Designing a helical minibinder against a RelE/ParE family toxin

The site posed a problem of mixed chemistry. Exposed aromatic rings lay beside arginines and aspartates, so a binder had to cover greasy surface without burying charges that lacked a partner. The target was a RelE/ParE family toxin from a type II toxin-antitoxin system of Coriobacteriaceae.

Target sequence: MARAPGAATHGAVSMWRWEIIEDAARDLGDIWDYVYSYSGDEGYADTPLDSLEKLFDTICRNPYAHAVYQFPRGYTPLHEYRSANYGRYKAFYRTDKEREVVLIYRVRHIVSDFTRAAL

Starting binder: DADSERIDRAVARYFESEYRRTASEYRRKARRASPAARRRIESLLAEMRRLFRNRRSSGLSPSENLWRLMELDFELIVAHHESR

Predicted starting complex, target first:
Amino acid sequence: MARAPGAATHGAVSMWRWEIIEDAARDLGDIWDYVYSYSGDEGYADTPLDSLEKLFDTICRNPYAHAVYQFPRGYTPLHEYRSANYGRYKAFYRTDKEREVVLIYRVRHIVSDFTRAAL
Amino acid sequence: DADSERIDRAVARYFESEYRRTASEYRRKARRASPAARRRIESLLAEMRRLFRNRRSSGLSPSENLWRLMELDFELIVAHHESR
């Protein structure tokens, strides 16, 4: 991503970054462990994590492009949460506009893709 | 069919391996939360149990059931983080 940070108000190029909360970090570890358990290969186990990092980078390039998560009636969240699909995975996140950070809350493998050989 | 049974077994494993740990964890966290947050967490946990219990009679496919479980699990995380 080629960017030139600008001083002009509306011309400034945003440099969003992503962070993961503890639950999402655990999810990534579980994915790595699962892939390693059947492959016995650290490189194979690294591949889905590399792919997910690319997803997170893509989200950072346009944090508002993905679907807003619709909570059921009777619950009004404090923040706007979103989800994004990538291959066999779904990431749930929110934006923090003041910090220009995408906060990754959860990463889940979609079972239908999982049963068809997850990698 | 064989694909549906395989996916349903994966749903059952998800529920057994993650639900119990998740429920224990969130109940412990909720002890210090507001009554409203505790009610929401318990409601979400109950909904997960109902979804699993009714998974064959609900009209949802095995994949749809697992998808909904993933969403409820995410909603638990939000309920906790917003109650802190």
């Amino acid at each position: 991503m080629a960017r030139a940070p600008g001083a002009a108000t509306h011309g400034a190029v945003s440099m969003w970054r992503w962070e993961i909360i503890e639950d999402a970090a655990r999810d990534l570890g579980d994915i790595w462990d699962y892939v390693y358990s059947y492959s016995g290969d650290e490189g194979y186990a690294d591949t889905p994590l590399d792919s997910l990092e690319k997803l997170f980078d893509t989200i950072c390039r346009n944090p508002y492009a993905h679907a807003v998560y619709q909570f059921p009636r009777g619950y009004t969240p404090l923040h706007e949460y979103r989800s994004a699909n990538y291959g066999r995975y779904k990431a749930f996140y929110r934006t923090d506009k003041e910090r220009e950070v995408v906060l990754i809350y959860r990463v889940r493998h979609i079972v239908s893709d999982f049963t068809r050989a997850a990698l | 069919d064989a694909d549906s049974e395989r996916i349903d077994r994966a749903v059952a494993r998800y529920f057994e391996s993650e639900y119990r740990r998740t429920a224990s964890e969130y109940r412990r966290k909720a002890r210090r939360a507001s009554p409203a947050a505790r009610r929401r967490i318990e409601s979400l946990l109950a909904e997960m149990r109902r979804l699993f219990r009714n998974r064959r009679s609900s009209g949802l496919s095995p994949s749809e059931n697992l998808w909904r479980l993933m969403e409820l699990d995410f909603e638990l995380i939000v309920a906790h983080h917003e109650s802190r």

The structures and binding changes described here came from a computational model that judged predicted interfaces, and none was measured.

The binder had 84 residues. Its third helix lay across the target's strand residues, including Phe92, Tyr105, Arg106 and Arg108, and reached the loop residues from Tyr69 to Tyr81. Its first helix ran past the target's Arg26, Val111 and Thr115. Each mutant was made from, and compared with, the best design so far, called the incumbent.

1. L66I changed a third-helix leucine that rested against the target's Val111. The mutant was predicted to impair binding greatly. Ile66 met the target's Phe114 instead, and the whole binder shifted, with its Trp67 leaving the target's Lys90 for Pro72. Isoleucine branches closer to the backbone than leucine, and that shape may have fitted the original arrangement poorly.

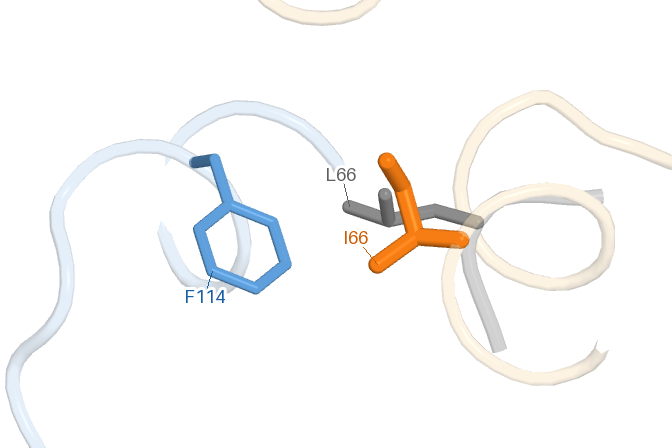
L66I near the target's Phe114, with the old binder laid onto the new pose, the old side chain gray, the new one orange and target residues blue. These views use one predicted model apiece and draw its polar contacts as dashes; the text goes by what most predictions agree on, which may be fewer bonds.

2. E82R reversed a charge at the end of the third helix. Glu82 hydrogen-bonded to the target's Tyr75 and Tyr81 and to the backbone of Leu78 and His79, and lay against Pro77. A large impairment of binding was predicted. The model could not place this mutant reliably, so its contacts were unknown. A long, positive side chain plausibly suited this loop badly.

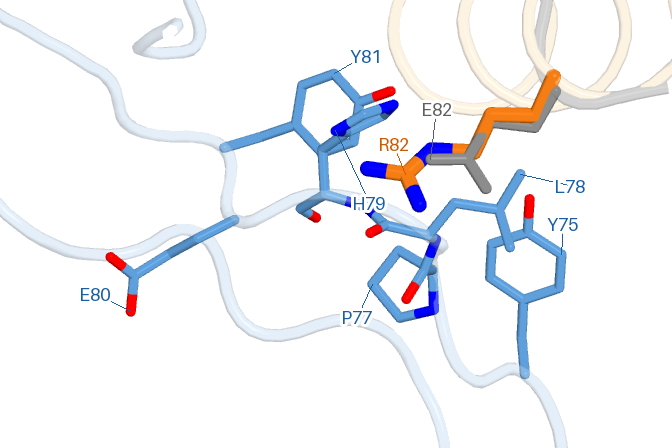
E82R laid onto the earlier design's pose, with the target's Tyr75, Pro77, Leu78, His79, Glu80 and Tyr81.

3. I77T replaced a third-helix isoleucine lying against the target's Asp23, Tyr105 and Arg106. It was predicted to improve binding and became the incumbent. Thr77 gave up Tyr105 but still touched both charged residues, and it now hydrogen-bonded to Arg106. A small hydroxyl-bearing side chain probably suited these neighbors better than pure hydrocarbon did.

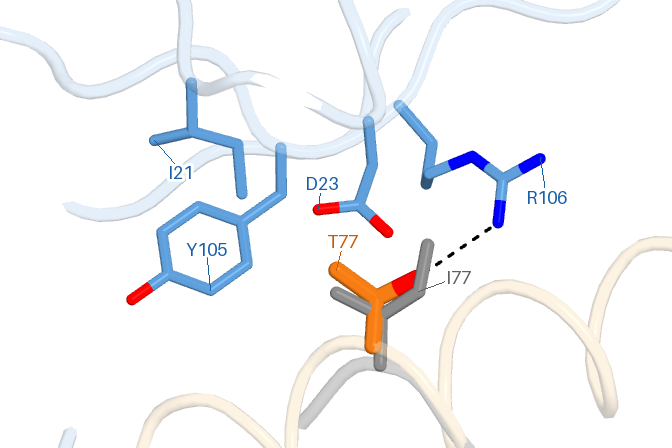
I77T with the target's Ile21, Asp23, Tyr105 and Arg106.

4. E82M put an uncharged side chain in place of the glutamate that hydrogen-bonded to the target's Tyr75, Tyr81 and loop backbone. Predicted binding was essentially unchanged, and the incumbent stayed. Met82 kept only a contact with the target's Leu78. The hydrogen bonds thus appeared replaceable, which suggested that arginine's charge or bulk, more than the missing glutamate, had caused the trouble in mutant 2.

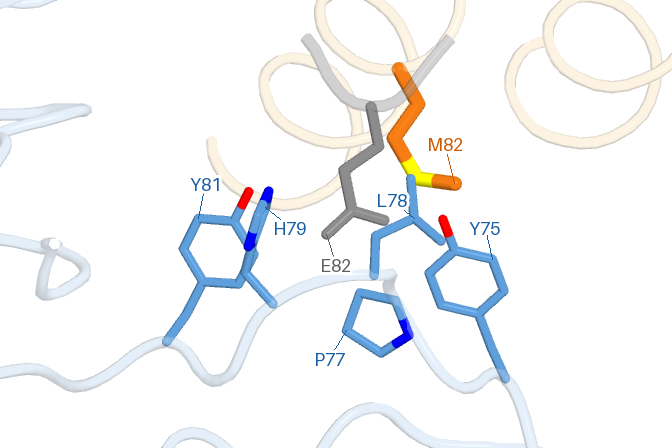
E82M with the target's Tyr75, Pro77, Leu78, His79 and Tyr81.

5. M70L altered a third-helix methionine that leaned on the target's Arg108. It was predicted to leave binding about the same and was not kept. Leu70 made the same contact, although the binder's Tyr14 lost its hydrogen bond to that arginine. Either nonpolar side chain seemed able to cover the arginine's hydrocarbon stem.

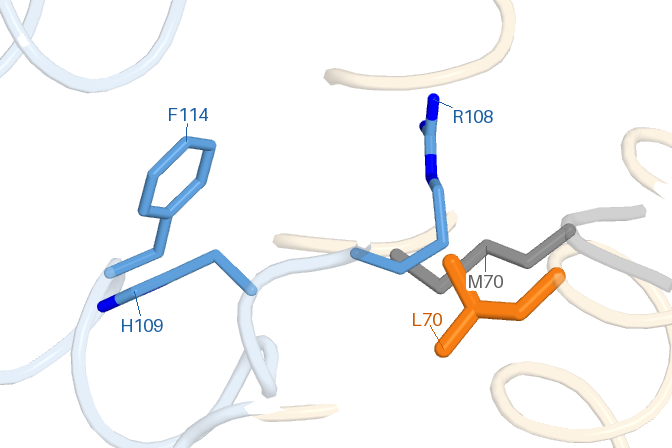
M70L with the target's Arg108, His109 and Phe114.

6. E71A trimmed a third-helix glutamate that touched the target's Tyr69. This change was predicted to impair binding severely, and no dependable bound structure emerged. One modest contact hardly explained so large an effect. The negative charge may have mattered, since the target's Lys90 lay nearby.

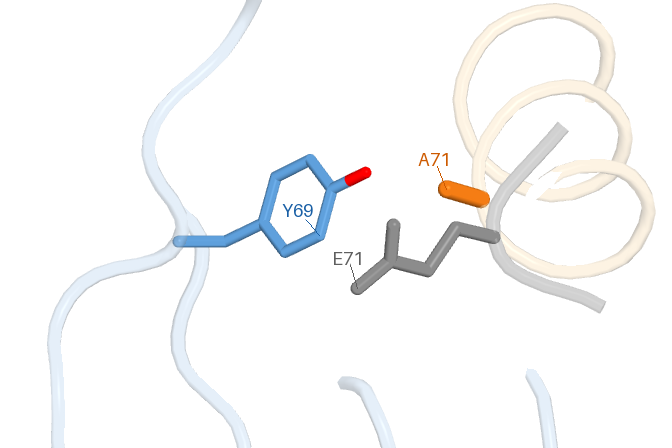
E71A laid onto the earlier design's pose, with the target's Tyr69.

7. E25H changed a first-helix glutamate that formed a salt bridge with the target's Arg26 but also sat near the like charge of Asp23. No appreciable change in binding was predicted, so Glu25 remained. His25 made no persistent contact with the target. Losing an attraction and a repulsion together may have roughly canceled out.

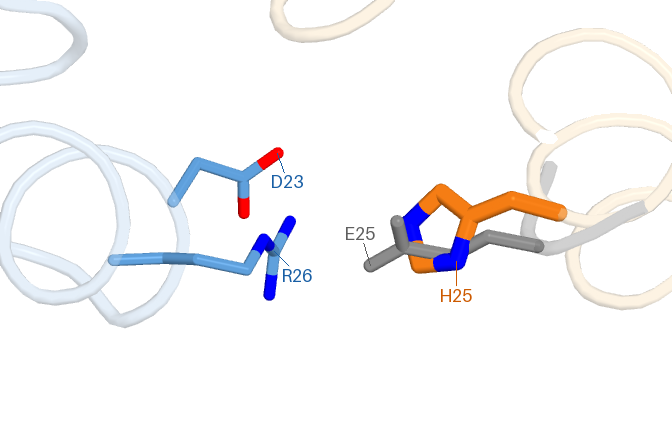
E25H with the target's Asp23 and Arg26.

8. D73L+T77I made two third-helix positions nonpolar. Asp73 formed salt bridges with the target's Arg106 and Arg108, while Thr77 touched Asp23 and hydrogen-bonded to Arg106. Together the changes were predicted to impair binding greatly. Both new side chains touched Arg106, but the salt bridges and the threonine's hydrogen bond were gone. Leaving the arginines without these partners was the likely cost. Mutant 3 had already favored threonine over isoleucine, but the leucine's share was not isolated.

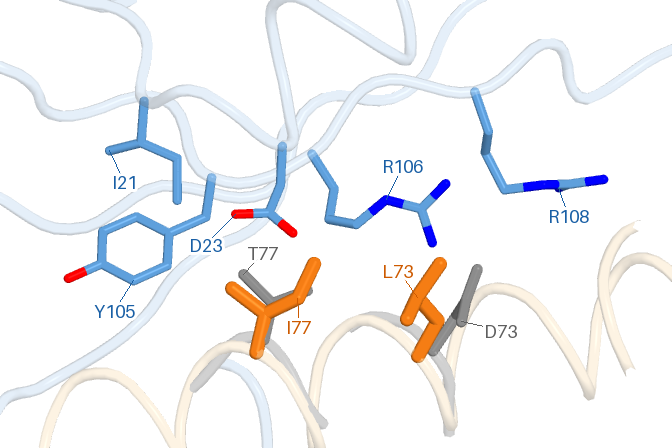
D73L+T77I with the target's Ile21, Asp23, Tyr105, Arg106 and Arg108.

9. E71D shortened the acid that touched the target's Tyr69 by one methylene group. The model predicted improved binding, and this mutant became the incumbent. Asp71 still touched Tyr69. Elsewhere, the binder's Ile7 gained contact with the target's Arg116, while the binder's Tyr14 and Tyr26 lost hydrogen bonds. These contacts did not clearly explain the gain, but alongside the alanine result they suggested that an acid, preferably a short one, suited this position.

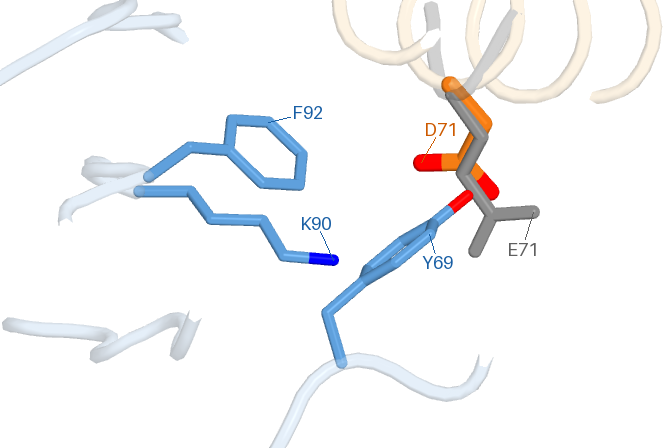
E71D with the target's Tyr69, Lys90 and Phe92.

10. A79V enlarged a third-helix alanine that only grazed the target's Tyr75. Predicted binding stayed about level, and the change was dropped. Val79 made fuller contact with the ring, while the binder's Ile7 lost the target's Arg116. Extra nonpolar contact at this edge apparently offered little net benefit.

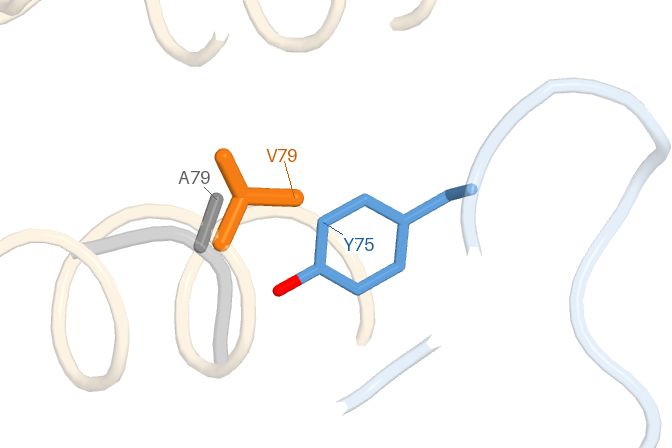
A79V with the target's Tyr75.

11. I7Q+R40Y changed two separate helices. Ile7, in the first, touched the target's Ser112 and Arg116, and Arg40, in the second, lay against its Tyr75. The pair was predicted to make little difference to binding and was not retained. Gln7 met the target's Ser112 and Asp113, Tyr40 kept the Tyr75 contact, and the binder's Glu47 gained a salt bridge to the target's Arg73. Both positions seemed tolerant, although opposing effects could have been hidden.

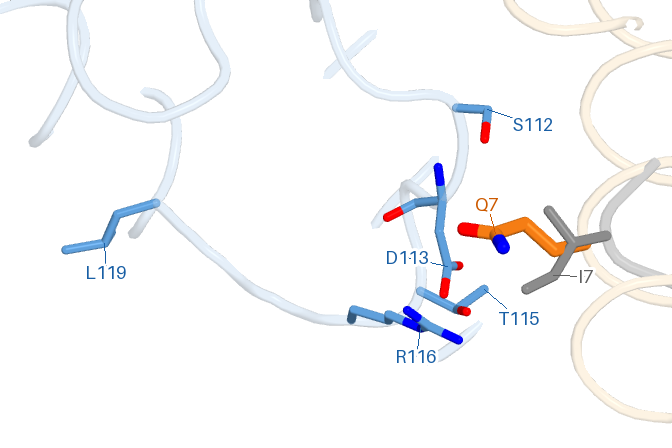
I7Q with the target's Ser112, Asp113, Thr115, Arg116 and Leu119.

12. D73W put a large aromatic in place of the aspartate that bridged the target's Arg106 and Arg108. It was predicted to impair binding. Trp73 lay against both arginines but could form no salt bridges, and the first helix lost contacts with the target's Val111 and Arg116. Aromatic rings can interact well with arginine, yet here an opposite charge appeared to be worth more, in keeping with mutant 8.

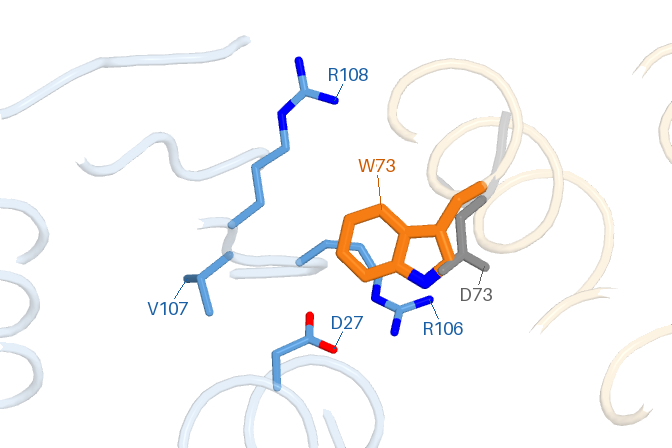
D73W with the target's Asp27, Arg106, Val107 and Arg108.

13. F74I removed a ring from the middle of the third helix, where Phe74 nestled among the target's Tyr69, Phe71, Tyr81, Phe92, Tyr105 and Arg106. Impaired binding was predicted. Ile74 reached only Phe92 and Arg106, and a new contact between the binder's Val78 and Phe92 did not compensate. The aromatic pocket probably needed a broad, flat side chain to fill it.

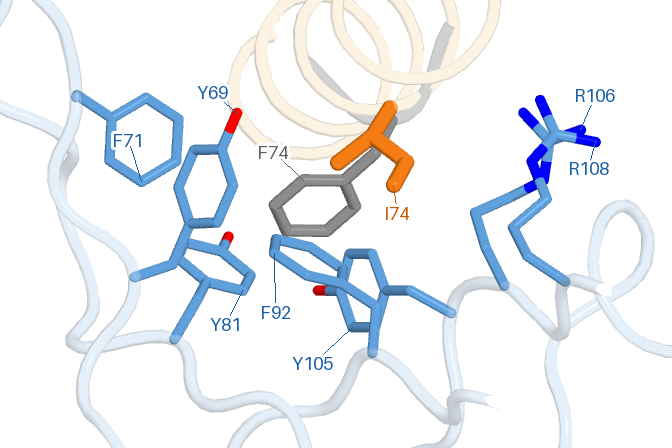
F74I with the target's Tyr69, Phe71, Tyr81, Phe92, Tyr105, Arg106 and Arg108.

14. E75H+T77Q changed two polar residues of the third helix. Glu75 hydrogen-bonded to the target's Tyr69 and touched Phe71 and Pro72, while Thr77 hydrogen-bonded to the target's Arg106. The combination was predicted to impair binding sharply. His75 preserved the glutamate's contacts, and Gln77 exchanged the bond to Arg106 for bonds to the target's Asp23 and Tyr105 backbone. The contacts alone did not explain the outcome. The lost charge or the longer side chain at 77 might have been responsible.

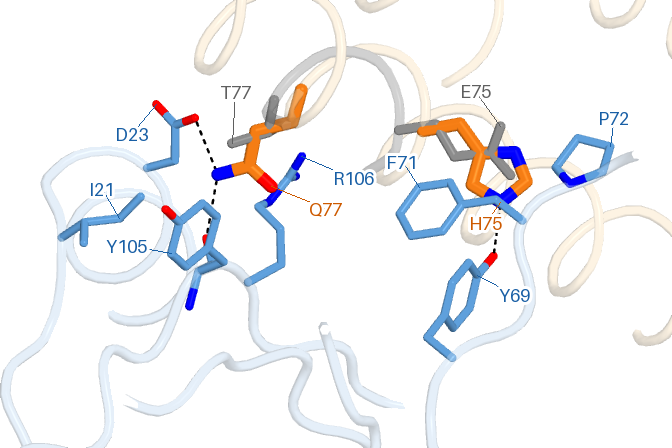
E75H+T77Q with the target's Ile21, Asp23, Tyr69, Phe71, Pro72, Tyr105 and Arg106.

15. M70Y+H81M changed third-helix residues well apart. Met70 leaned on the target's Arg108, and His81 on its Ile21 and Tyr105. The mutant was predicted to improve binding and became the incumbent. Tyr70 kept the arginine contact and added a hydrogen bond to the backbone of the target's His109, while Met81 retained both of the histidine's neighbors. The binder's Asp3, Tyr14 and Trp67 also gained contacts with the target's Leu119, Tyr34 and Arg108, respectively. The new hydrogen bond and a greasier residue beside Ile21 were both plausible benefits, but neither change was tested alone.

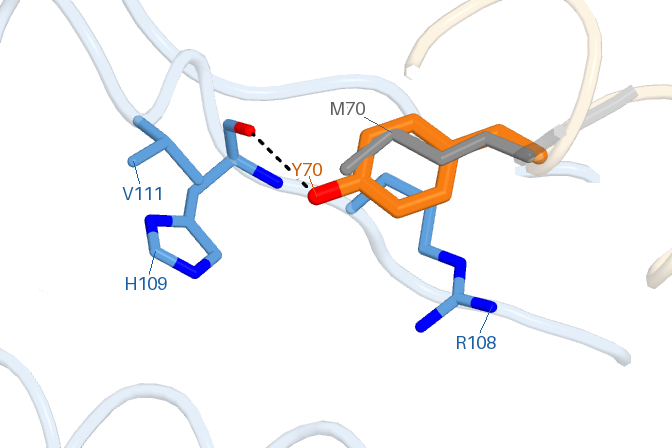
M70Y with the target's Arg108, His109 and Val111.

16. E75Q+V78P altered the third helix beside the target's aromatic loop residues. Glu75 hydrogen-bonded to the target's Tyr69, and Val78 lay against its Phe71, Tyr81 and Tyr105. A large impairment of binding was predicted, so the incumbent stayed. Gln75 still touched Tyr69 but lost the hydrogen bond. Pro78 kept the valine's contacts, but the binder's Phe74 left the target's Tyr81 and Tyr105 for Lys90 and Arg108. Proline lacks a backbone NH and may have distorted the helix, though the lost charge could also have contributed.

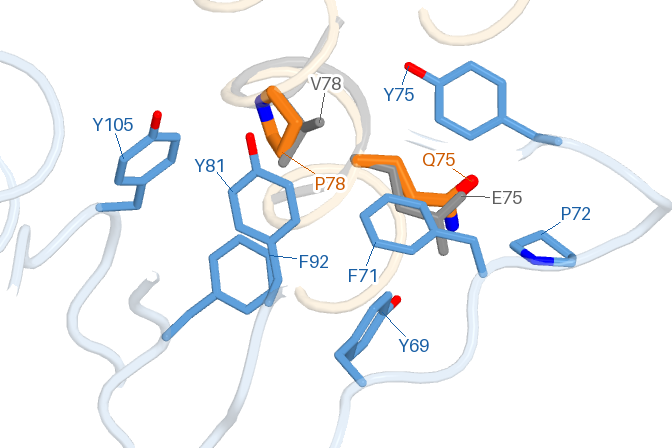
E75Q+V78P with the target's Tyr69, Phe71, Pro72, Tyr75, Tyr81, Phe92 and Tyr105.

The best design overall was mutant 15, carrying M70Y+E71D+I77T+H81M. Its interface was modelled with confidence, and it was predicted to bind far better than the starting binder.

Final binder: DADSERIDRAVARYFESEYRRTASEYRRKARRASPAARRRIESLLAEMRRLFRNRRSSGLSPSENLWRLYDLDFELTVAHMESR

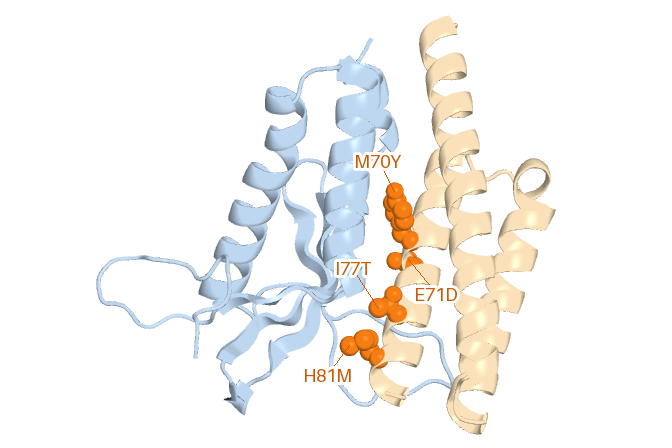
The final complex, with the target pale blue, the binder pale orange and side chains that differ from the start as orange spheres.

The predictions favored a third helix that matched each patch of the target separately. On the binder, they favored phenylalanine at 74 for the aromatic pocket, aspartate at 73 for the target's Arg106 and Arg108, threonine at 77 beside its Asp23 and Arg106, and a short acid at 71 beside its Tyr69. Leucine was preferred to isoleucine at 66. Tyr70 and Met81 were favored as a pair, while Glu75 and Val78 had support only from double mutants. Binder positions 25 and 79, and possibly 7 and 40, allowed more freedom, and 82 accepted glutamate or methionine.

The predictions argued against arginine at 82, stripping the acid from 71 or 73, shrinking the ring at 74 and, less certainly, putting proline inside the contact helix. Overall, they favored nonpolar side chains against the target's aromatic cluster and compact polar partners for its charges.